Interviewer: The target is a DUF192 domain-containing protein from the Parcubacteria group, possibly just one domain of it: MKWIWIILIMAGMFGFGYLFENKETKIADMQNLAGTYKIRGVPIDIEIADTDKERIKGLSGRKNLEENEGLLFVFDTEGYHGIWMKDMNFNIDIAWLDKNKKIIHIEKNVSPKTYPKVFYAFEEEKPILSLYVLETKSDFFEKANIKVGDLFEF

The starting design is a 70-residue minibinder: SEEEREEFFDAMVDAFFRVTDVDKIESREDVERALRLIRIPNSGYEPTEEDKRELVEAAWERLQEERAAQ

Modelled complex:
């Protein structure tokens, strides 16, 4: 009786472990997509924020970014995703991307002093849905000659 | 904290008026649907279900006040 219960628990743990590893593999595949990418031929090292906890943290509290580093927010649904500079210590460039990974809006050289202002994607004065947001160190978009309409393959 | 909640509420209500075609809002349900599209991912605040309901009321009441002032 006691050893049968232990065996069943171990078998259940292996089953859950397999299921968790499969889900963890998908989550790890999303996180393993973090790494060096190219946008318009310029290399950029991308971190992924695709959980609520990671997105809430963002770059807050961080002292700096390296020149070719970025954080890519990945969302599960399209929306009006606002970005503010709460607890930020340096200026950033921000790009919003649609579901096709096309850059639809850019804010350059956004200062921590803008907090509590929230930045959104607009085309002229019309808000645009996004599925991704890319944050980089300031001047990266200018250096890479990144423009609205560009595709970012990640 | 209550300060973080108030900052989040202010930002969400402001966002509602910034990104929503308010002329198409006819009910609290319309407000709720519009608010579902709005997210401030790096806000540092996770709204409760009660917070979400109170956001709908705050945005709806402000919209009615603005319509009455027109």
């Amino acid at each position: 009786m006691k050893w049968i219960w232990i065996i069943l628990i171990m078998a259940g743990m292996f089953g859950f472990g397999y299921l968790f590893e499969n889900k963890e593999t998908k989550i790890a595949d999303m996180q393993n997509l973090a790494g060096t990418y190219k946008i318009r031929g310029v290399p950029i090292d991308i971190e992924i924020a695709d959980t609520d906890k990671e997105r809430i943290k963002g770059l807050s509290g961080r002292k700096n970014l390296e020149e070719n580093e970025g954080l890519l927010f990945v969302f599960d649904t399209e929306g009006y995703h606002g970005i503010w500079m709460k607890d930020m210590n340096f200026n950033i460039d921000i790009a919003w991307l649609d579901k096709n990974k096309k850059i639809i809006h850019i804010e350059k050289n956004v200062s921590p002093k803008t907090y509590p202002k929230v930045f959104y994607a607009f085309e002229e004065e019309k808000p645009i849905l996004s599925l991704y947001v890319l944050e980089t160190k300031s001047d990266f978009f200018e250096k890479a000659n990144i423009k609205v309409g560009d595709l970012f393959e990640f | 904290s209550e300060e973080e909640r108030e900052e989040f509420f202010d930002a969400m209500v402001d966002a509602f008026f910034r990104v929503t075609d308010v002329d198409k809002i006819e009910s609290r349900e319309d407000v709720e649907r519009a608010l579902r599209l709005i997210r401030i991912p790096n806000s540092g605040y996770e709204p409760t279900e009660e917070d979400k309901r109170e956001l709908v009321e705050a945005a709806w009441e402000r919209l009615q006040e603005e319509r009455a002032a027109q």

Where do they meet?

Designer: Binder residues 39 to 41 form a strand whose backbone pairs with target Tyr80 and Gly82, and the following loop meets target Trp84. The binder's first helix lies against target Tyr120 and Phe122, with a salt bridge to Lys86. All structures and binding effects here are computed, not measured.

Interviewer: What happens with Glu7Lys and Ala11Ile in the first helix, plus Leu37Val in the second?

Designer: This mutant is predicted to impair binding severely. Lys7 loses glutamate's salt bridge to target Lys86 and hydrogen bond to Tyr115. Ile11 presses against target Trp84, which alanine only grazes, while Val37 keeps leucine's contacts with Tyr80. No single replacement can be blamed, and the starting design remains our reference, the best so far.

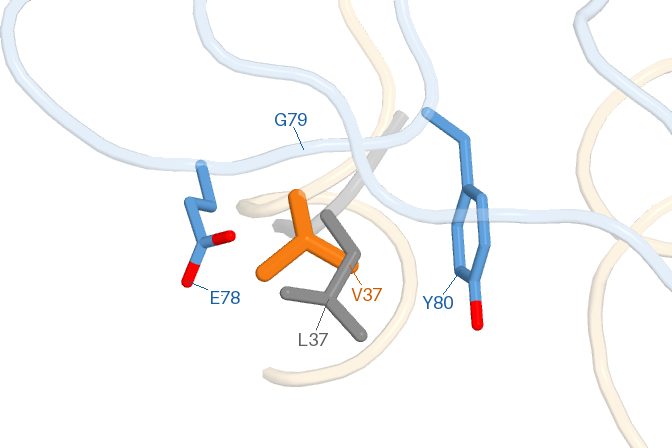
Leu37Val beside target Glu78, Gly79 and Tyr80, with the old side chain gray, the new one orange and target residues blue. Dashes in these pictures mark polar contacts in a single prediction; the text goes by what most predictions agree on, which may be fewer bonds.

Interviewer: And Arg18Ile in the first helix with Arg39Ser in the strand?

Designer: The pair is predicted to improve binding and becomes the reference. Ser39 keeps the backbone pairing and hydrogen-bonds to target His81, where arginine simply rests against it. Ile18 largely gives up arginine's contact with target Phe122. A short polar side chain may suit position 39, though the effects aren't separated.

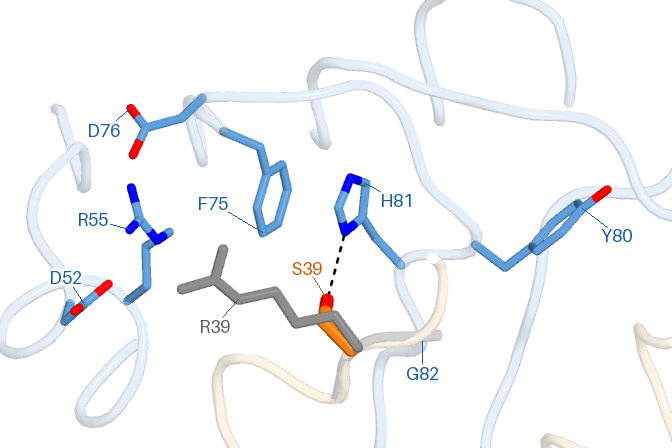
Arg39Ser with target Arg55, Tyr80, His81 and Gly82.

Interviewer: How do the loop replacements Asn42Gly and Gly44Leu fare?

Designer: Predicted binding is about the same, so neither is kept. Gly42 loses asparagine's contact with target Phe73 and its side-chain hydrogen bond to the Trp84 backbone. Leu44 reaches target Lys57, Ser60, Lys86 and Asp87, beyond glycine's range. Gain and loss may cancel.

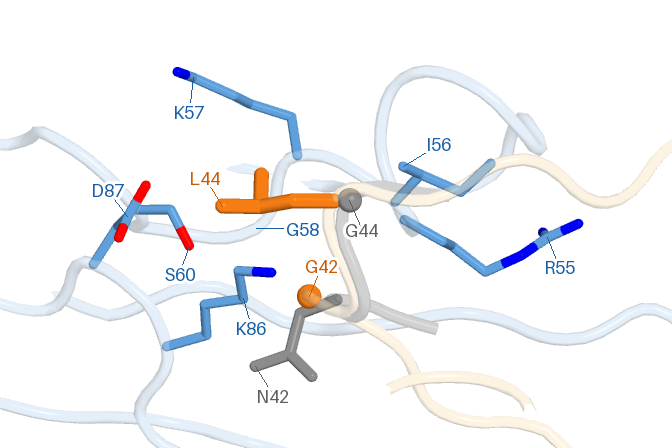
Asn42Gly and Gly44Leu among target Arg55, Ile56, Lys57, Ser60 and Lys86.

Interviewer: What about Glu7Asp alone?

Designer: It leaves predicted binding essentially unchanged, and Glu7 stays. The shorter acid still hydrogen-bonds to target Tyr115 but loses the salt bridge to Lys86, which suggests that bridge is dispensable.

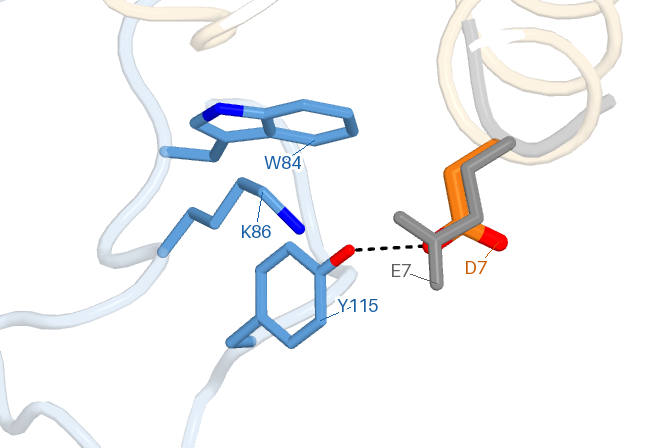
Glu7Asp near target Trp84, Lys86 and Tyr115.

Interviewer: Suppose Leu37Tyr is combined with Gly44Gln?

Designer: No real change in binding is predicted, and the reference holds. Tyr37 meets target Tyr80 as leucine does, through backbone and side chain. Gln44 adds hydrogen bonds to target Ser60, Asp87 and the Lys86 backbone. Exposed polar groups already bond with water, which may explain why these bring no benefit.

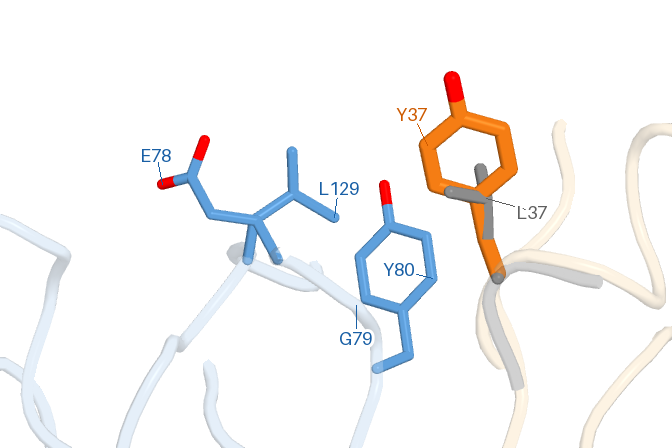
Leu37Tyr beside target Gly79, Tyr80 and Leu129.

Interviewer: What do Ile38Phe and Ile40Lys in the strand do, together with Ser43Leu in the loop?

Designer: They are predicted to impair binding drastically and are dropped. In the reference, Ile38 lies against target Tyr80, Ile40 against Trp84 and Val118, and Ser43 against Trp84. The mutant can't be placed reliably, so its contacts are unknown. Charged lysine on that hydrophobic patch is one plausible cause.

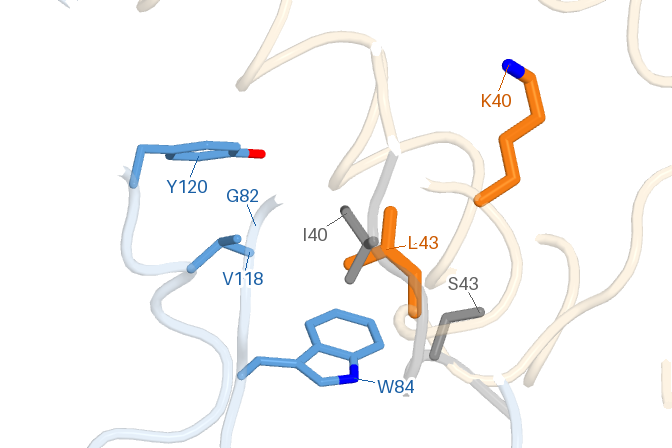
Ile40Lys and Ser43Leu laid onto the earlier design's pose, near target Gly82, Trp84, Val118 and Tyr120.

Interviewer: Further along the loop, what about Glu46Phe?

Designer: The binding prediction hardly moves, so Glu46 stays. Glutamate touches target Ile56 and sits near the like charge of Asp52. Phenylalanine removes that charge and contacts both residues, so the repulsion seems to cost little.

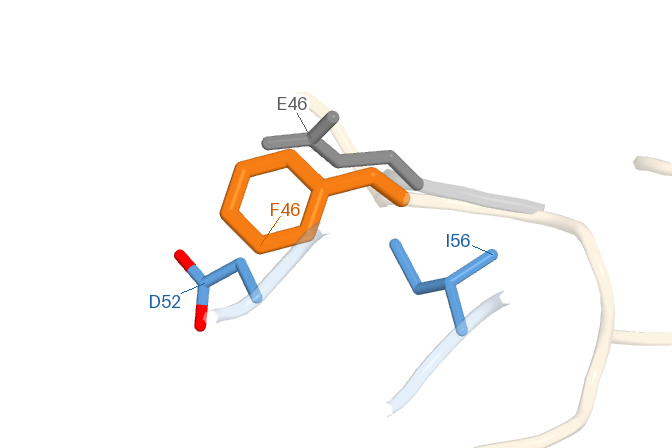
Glu46Phe next to target Asp52 and Ile56.

Interviewer: How does a mutant with Glu7Arg, Val19Ala and Ile38Gln compare?

Designer: It is predicted to impair binding and isn't kept. Arg7 only leans on target Tyr115, although binder Glu4 takes over the salt bridge to Lys86. In the same helix, Ala19 keeps target Tyr80 and Pro127 but loses valine's contact with Tyr120. Gln38 still touches Tyr80, now with a polar group. Thinner hydrophobic cover of these tyrosines could be responsible.

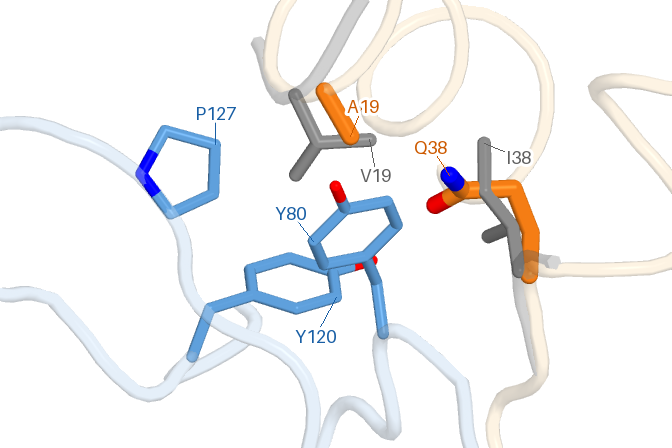
Val19Ala and Ile38Gln with target Tyr80, Tyr120 and Pro127.

Interviewer: And Asn42Gln by itself?

Designer: This replacement is predicted to improve binding, making it the new reference. Glutamine keeps the Phe73 contact and a hydrogen bond to the Trp84 backbone on the target, and now also nestles against Ile83 and Trp84. Some backbone hydrogen bonds disappear, but the extra methylene probably lets the amide fill this recess better.

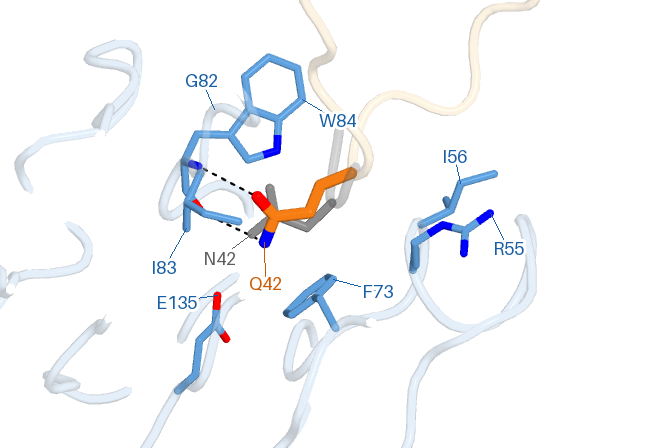
Asn42Gln among target Arg55, Phe73, Ile83, Trp84 and Glu135.

Interviewer: What comes of Ala15Gly and Ile18Arg in the first helix, with Pro41Gly in the strand?

Designer: Together they are predicted to improve binding, and all are carried forward. Gly15 nearly loses alanine's contact with target Tyr120. The restored Arg18 keeps Tyr120 and trades Phe122 for a hydrogen bond to the target's Val118 backbone. Gly41 gives up proline's contacts with target Arg55 and Phe75 but forms a backbone hydrogen bond with Gly82. Unlike proline, glycine has a backbone NH, which may help the strands pair, though the credit can't be divided.

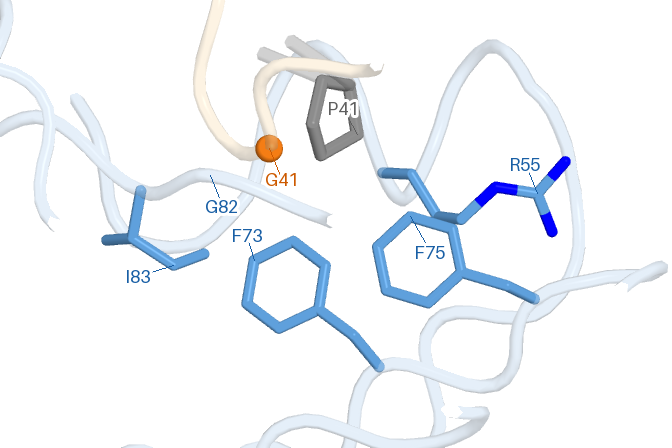
Pro41Gly with target Arg55, Phe73, Phe75, Gly82 and Ile83.

Interviewer: What about Ala11Met, Ser39Ala and Ile40Tyr?

Designer: That combination is predicted to impair binding sharply, and the reference stands. Met11 touches target Trp84, as alanine does. Ala39 loses the hydrogen bonds to target His81 and Gly82, and Tyr40 abandons Trp84 and Val118. I suspect the larger ring fits poorly and loosens the strand, but it isn't tested alone.

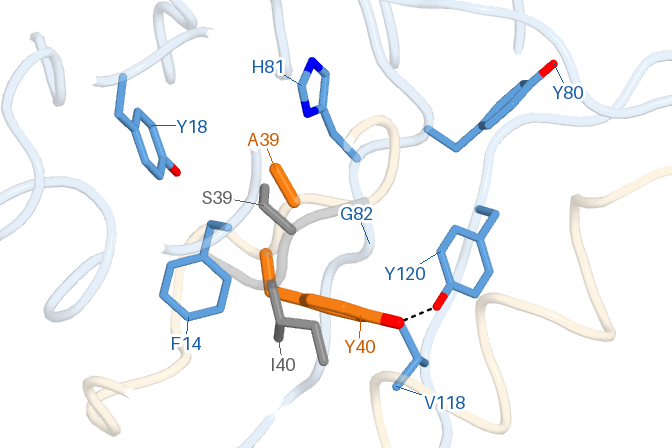
Ser39Ala and Ile40Tyr near target Tyr80, His81, Gly82 and Val118, with the old binder laid onto the new pose.

Interviewer: Do Val22Thr and Glu46Asp, both in loops, make a difference?

Designer: Very little to predicted binding, and neither is adopted. Position 22 has no lasting target contact with either side chain. Asp46 still touches target Ile56 and no longer sits close to Asp52, again suggesting that this repulsion is minor.

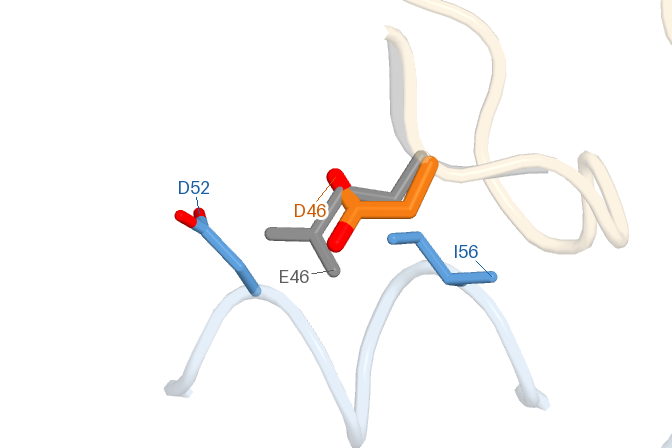
Glu46Asp beside target Asp52 and Ile56.

Interviewer: And Phe8Lys in the first helix, with Gln42Asp and Glu46Thr?

Designer: These are predicted to impair binding, so they are set aside. In the current reference, Gln42 hydrogen-bonds to target Glu135 and the backbones of Leu59 and Trp84. Asp42 loses those bonds, and the binder shifts. A shorter, negative side chain seems ill suited to a recess holding a glutamate. The others may contribute: Thr46 loses target Ile56, while position 8 only brushes Trp84 either way.

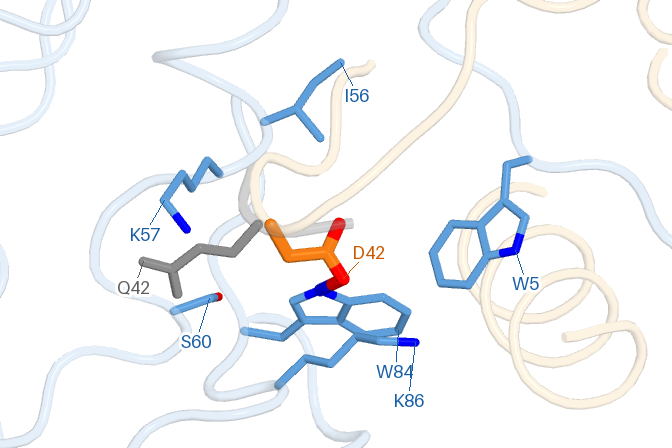
Gln42Asp near target Ile56, Ser60 and Trp84, with the old binder laid onto the new pose.

Interviewer: What does Glu4Arg do, near the start of the first helix?

Designer: Binding is predicted to stay level, and Glu4 is retained. Glutamate only skims target Lys86. Arginine gains a salt bridge to target Asp87 but also lies against the positive Lys86, so attraction and repulsion may balance.

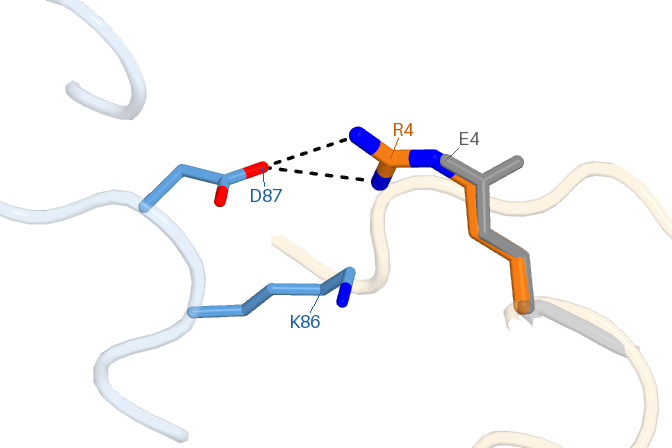
Glu4Arg with target Lys86 and Asp87.

Interviewer: How about Leu37Ile?

Designer: The prediction is much the same binding, so leucine stays. Isoleucine keeps both the backbone hydrogen bond and the side-chain contact with target Tyr80. Every residue tried here does, suggesting that the exact shape matters little.

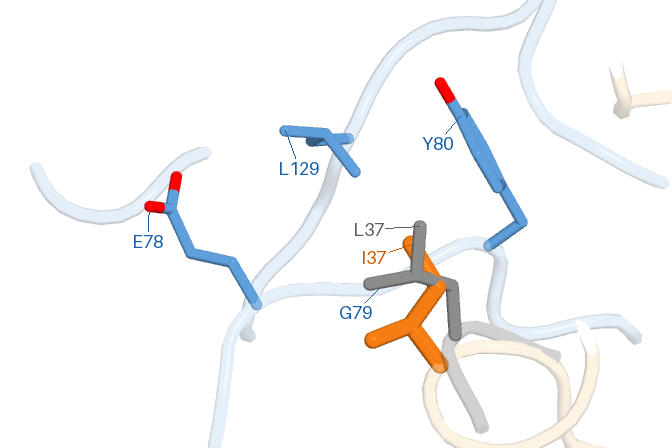
Leu37Ile beside target Gly79, Tyr80 and Leu129.

Interviewer: And Arg18His?

Designer: It has no appreciable effect on predicted binding and isn't kept. Histidine loses the hydrogen bond to the target's Val118 backbone, but keeps Tyr120 and adds Phe122. Contact between rings may compensate.

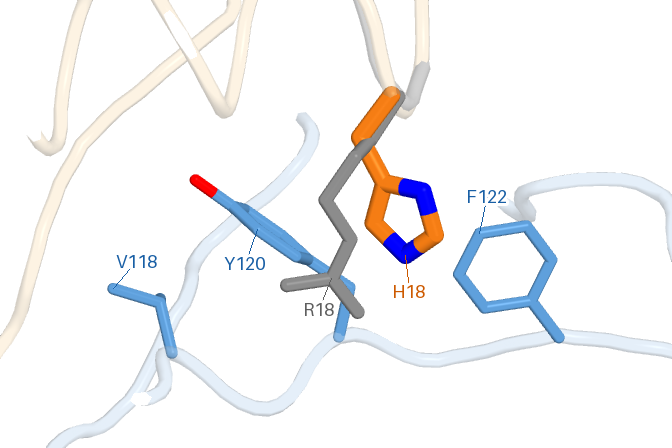
Arg18His with target Val118, Tyr120 and Phe122.

Interviewer: What happens with Ser43Trp?

Designer: Tryptophan is predicted to impair binding, so serine remains. The backbone bond with target Ile56 survives, but the hydrogen bond to Trp84 gives way to simple packing. The bulky ring probably disturbs the loop's fit, consistent with leucine here appearing in another impaired mutant.

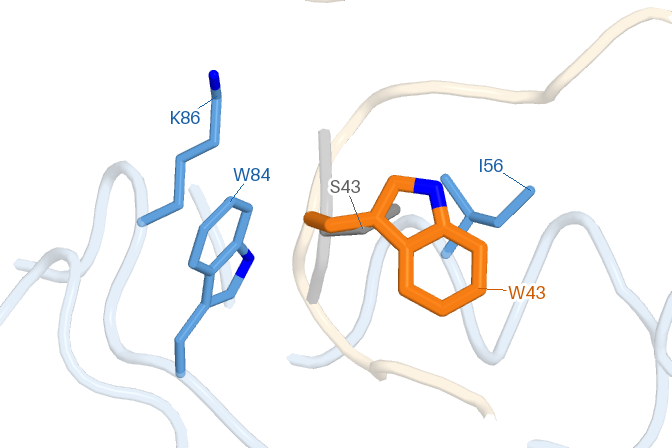
Ser43Trp among target Ile56, Trp84 and Lys86.

Interviewer: What about Glu7Lys paired with Ala11Glu?

Designer: Predicted binding matches the reference closely, and neither is adopted. Lys7 loses the salt bridge and hydrogen bond but still touches target Tyr115, while binder Glu4 pairs with Lys86. Glu11 keeps target Trp84 and adds Val118. Lysine is tolerated in this setting, so it may not explain the first mutant's large drop by itself.

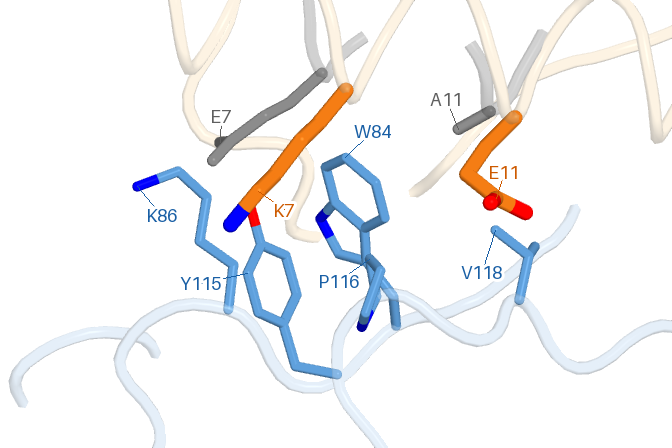
Ala11Glu and Glu7Lys near target Trp84, Lys86, Tyr115 and Val118.

Interviewer: Which design is best overall?

Designer: The reference carrying Ala15Gly, Arg39Ser, Pro41Gly and Asn42Gln, with Arg18 back as it began. These replacements are predicted to improve binding greatly over the start, with a confidently modelled interface. Its sequence is: SEEEREEFFDAMVDGFFRVTDVDKIESREDVERALRLISIGQSGYEPTEEDKRELVEAAWERLQEERAAQ

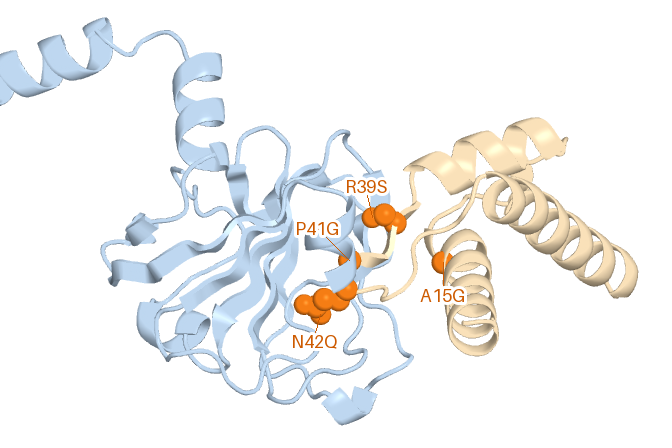
The whole final complex, with the target pale blue, the binder pale orange and side chains that differ from the start as orange spheres.

Interviewer: So what does this target want from a binder?

Designer: The predictions favor a strand whose backbone pairs with target Tyr80 and Gly82, with a small hydrogen-bonding serine at 39 for His81 and glycine at 41, though neither is tested alone. The clearest single gain is glutamine at 42, a long, neutral amide reaching toward target Phe73, the Trp84 backbone and Glu135. Position 43 does best small.

They also favor keeping branched hydrophobic side chains: Ile40 on target Trp84 and Val118, and Val19 and Ile38 around Tyr80 and Tyr120. Binder positions 4, 7, 18, 37 and 46 allow some variety, and extra contacts from 44 bring no evident gain.

They disfavor tryptophan at 43. On the weaker evidence of combined replacements, they also argue against lysine or tyrosine at 40, aspartate at 42, larger hydrophobic residues at 11, and reducing the hydrophobic contact at 19 and 38.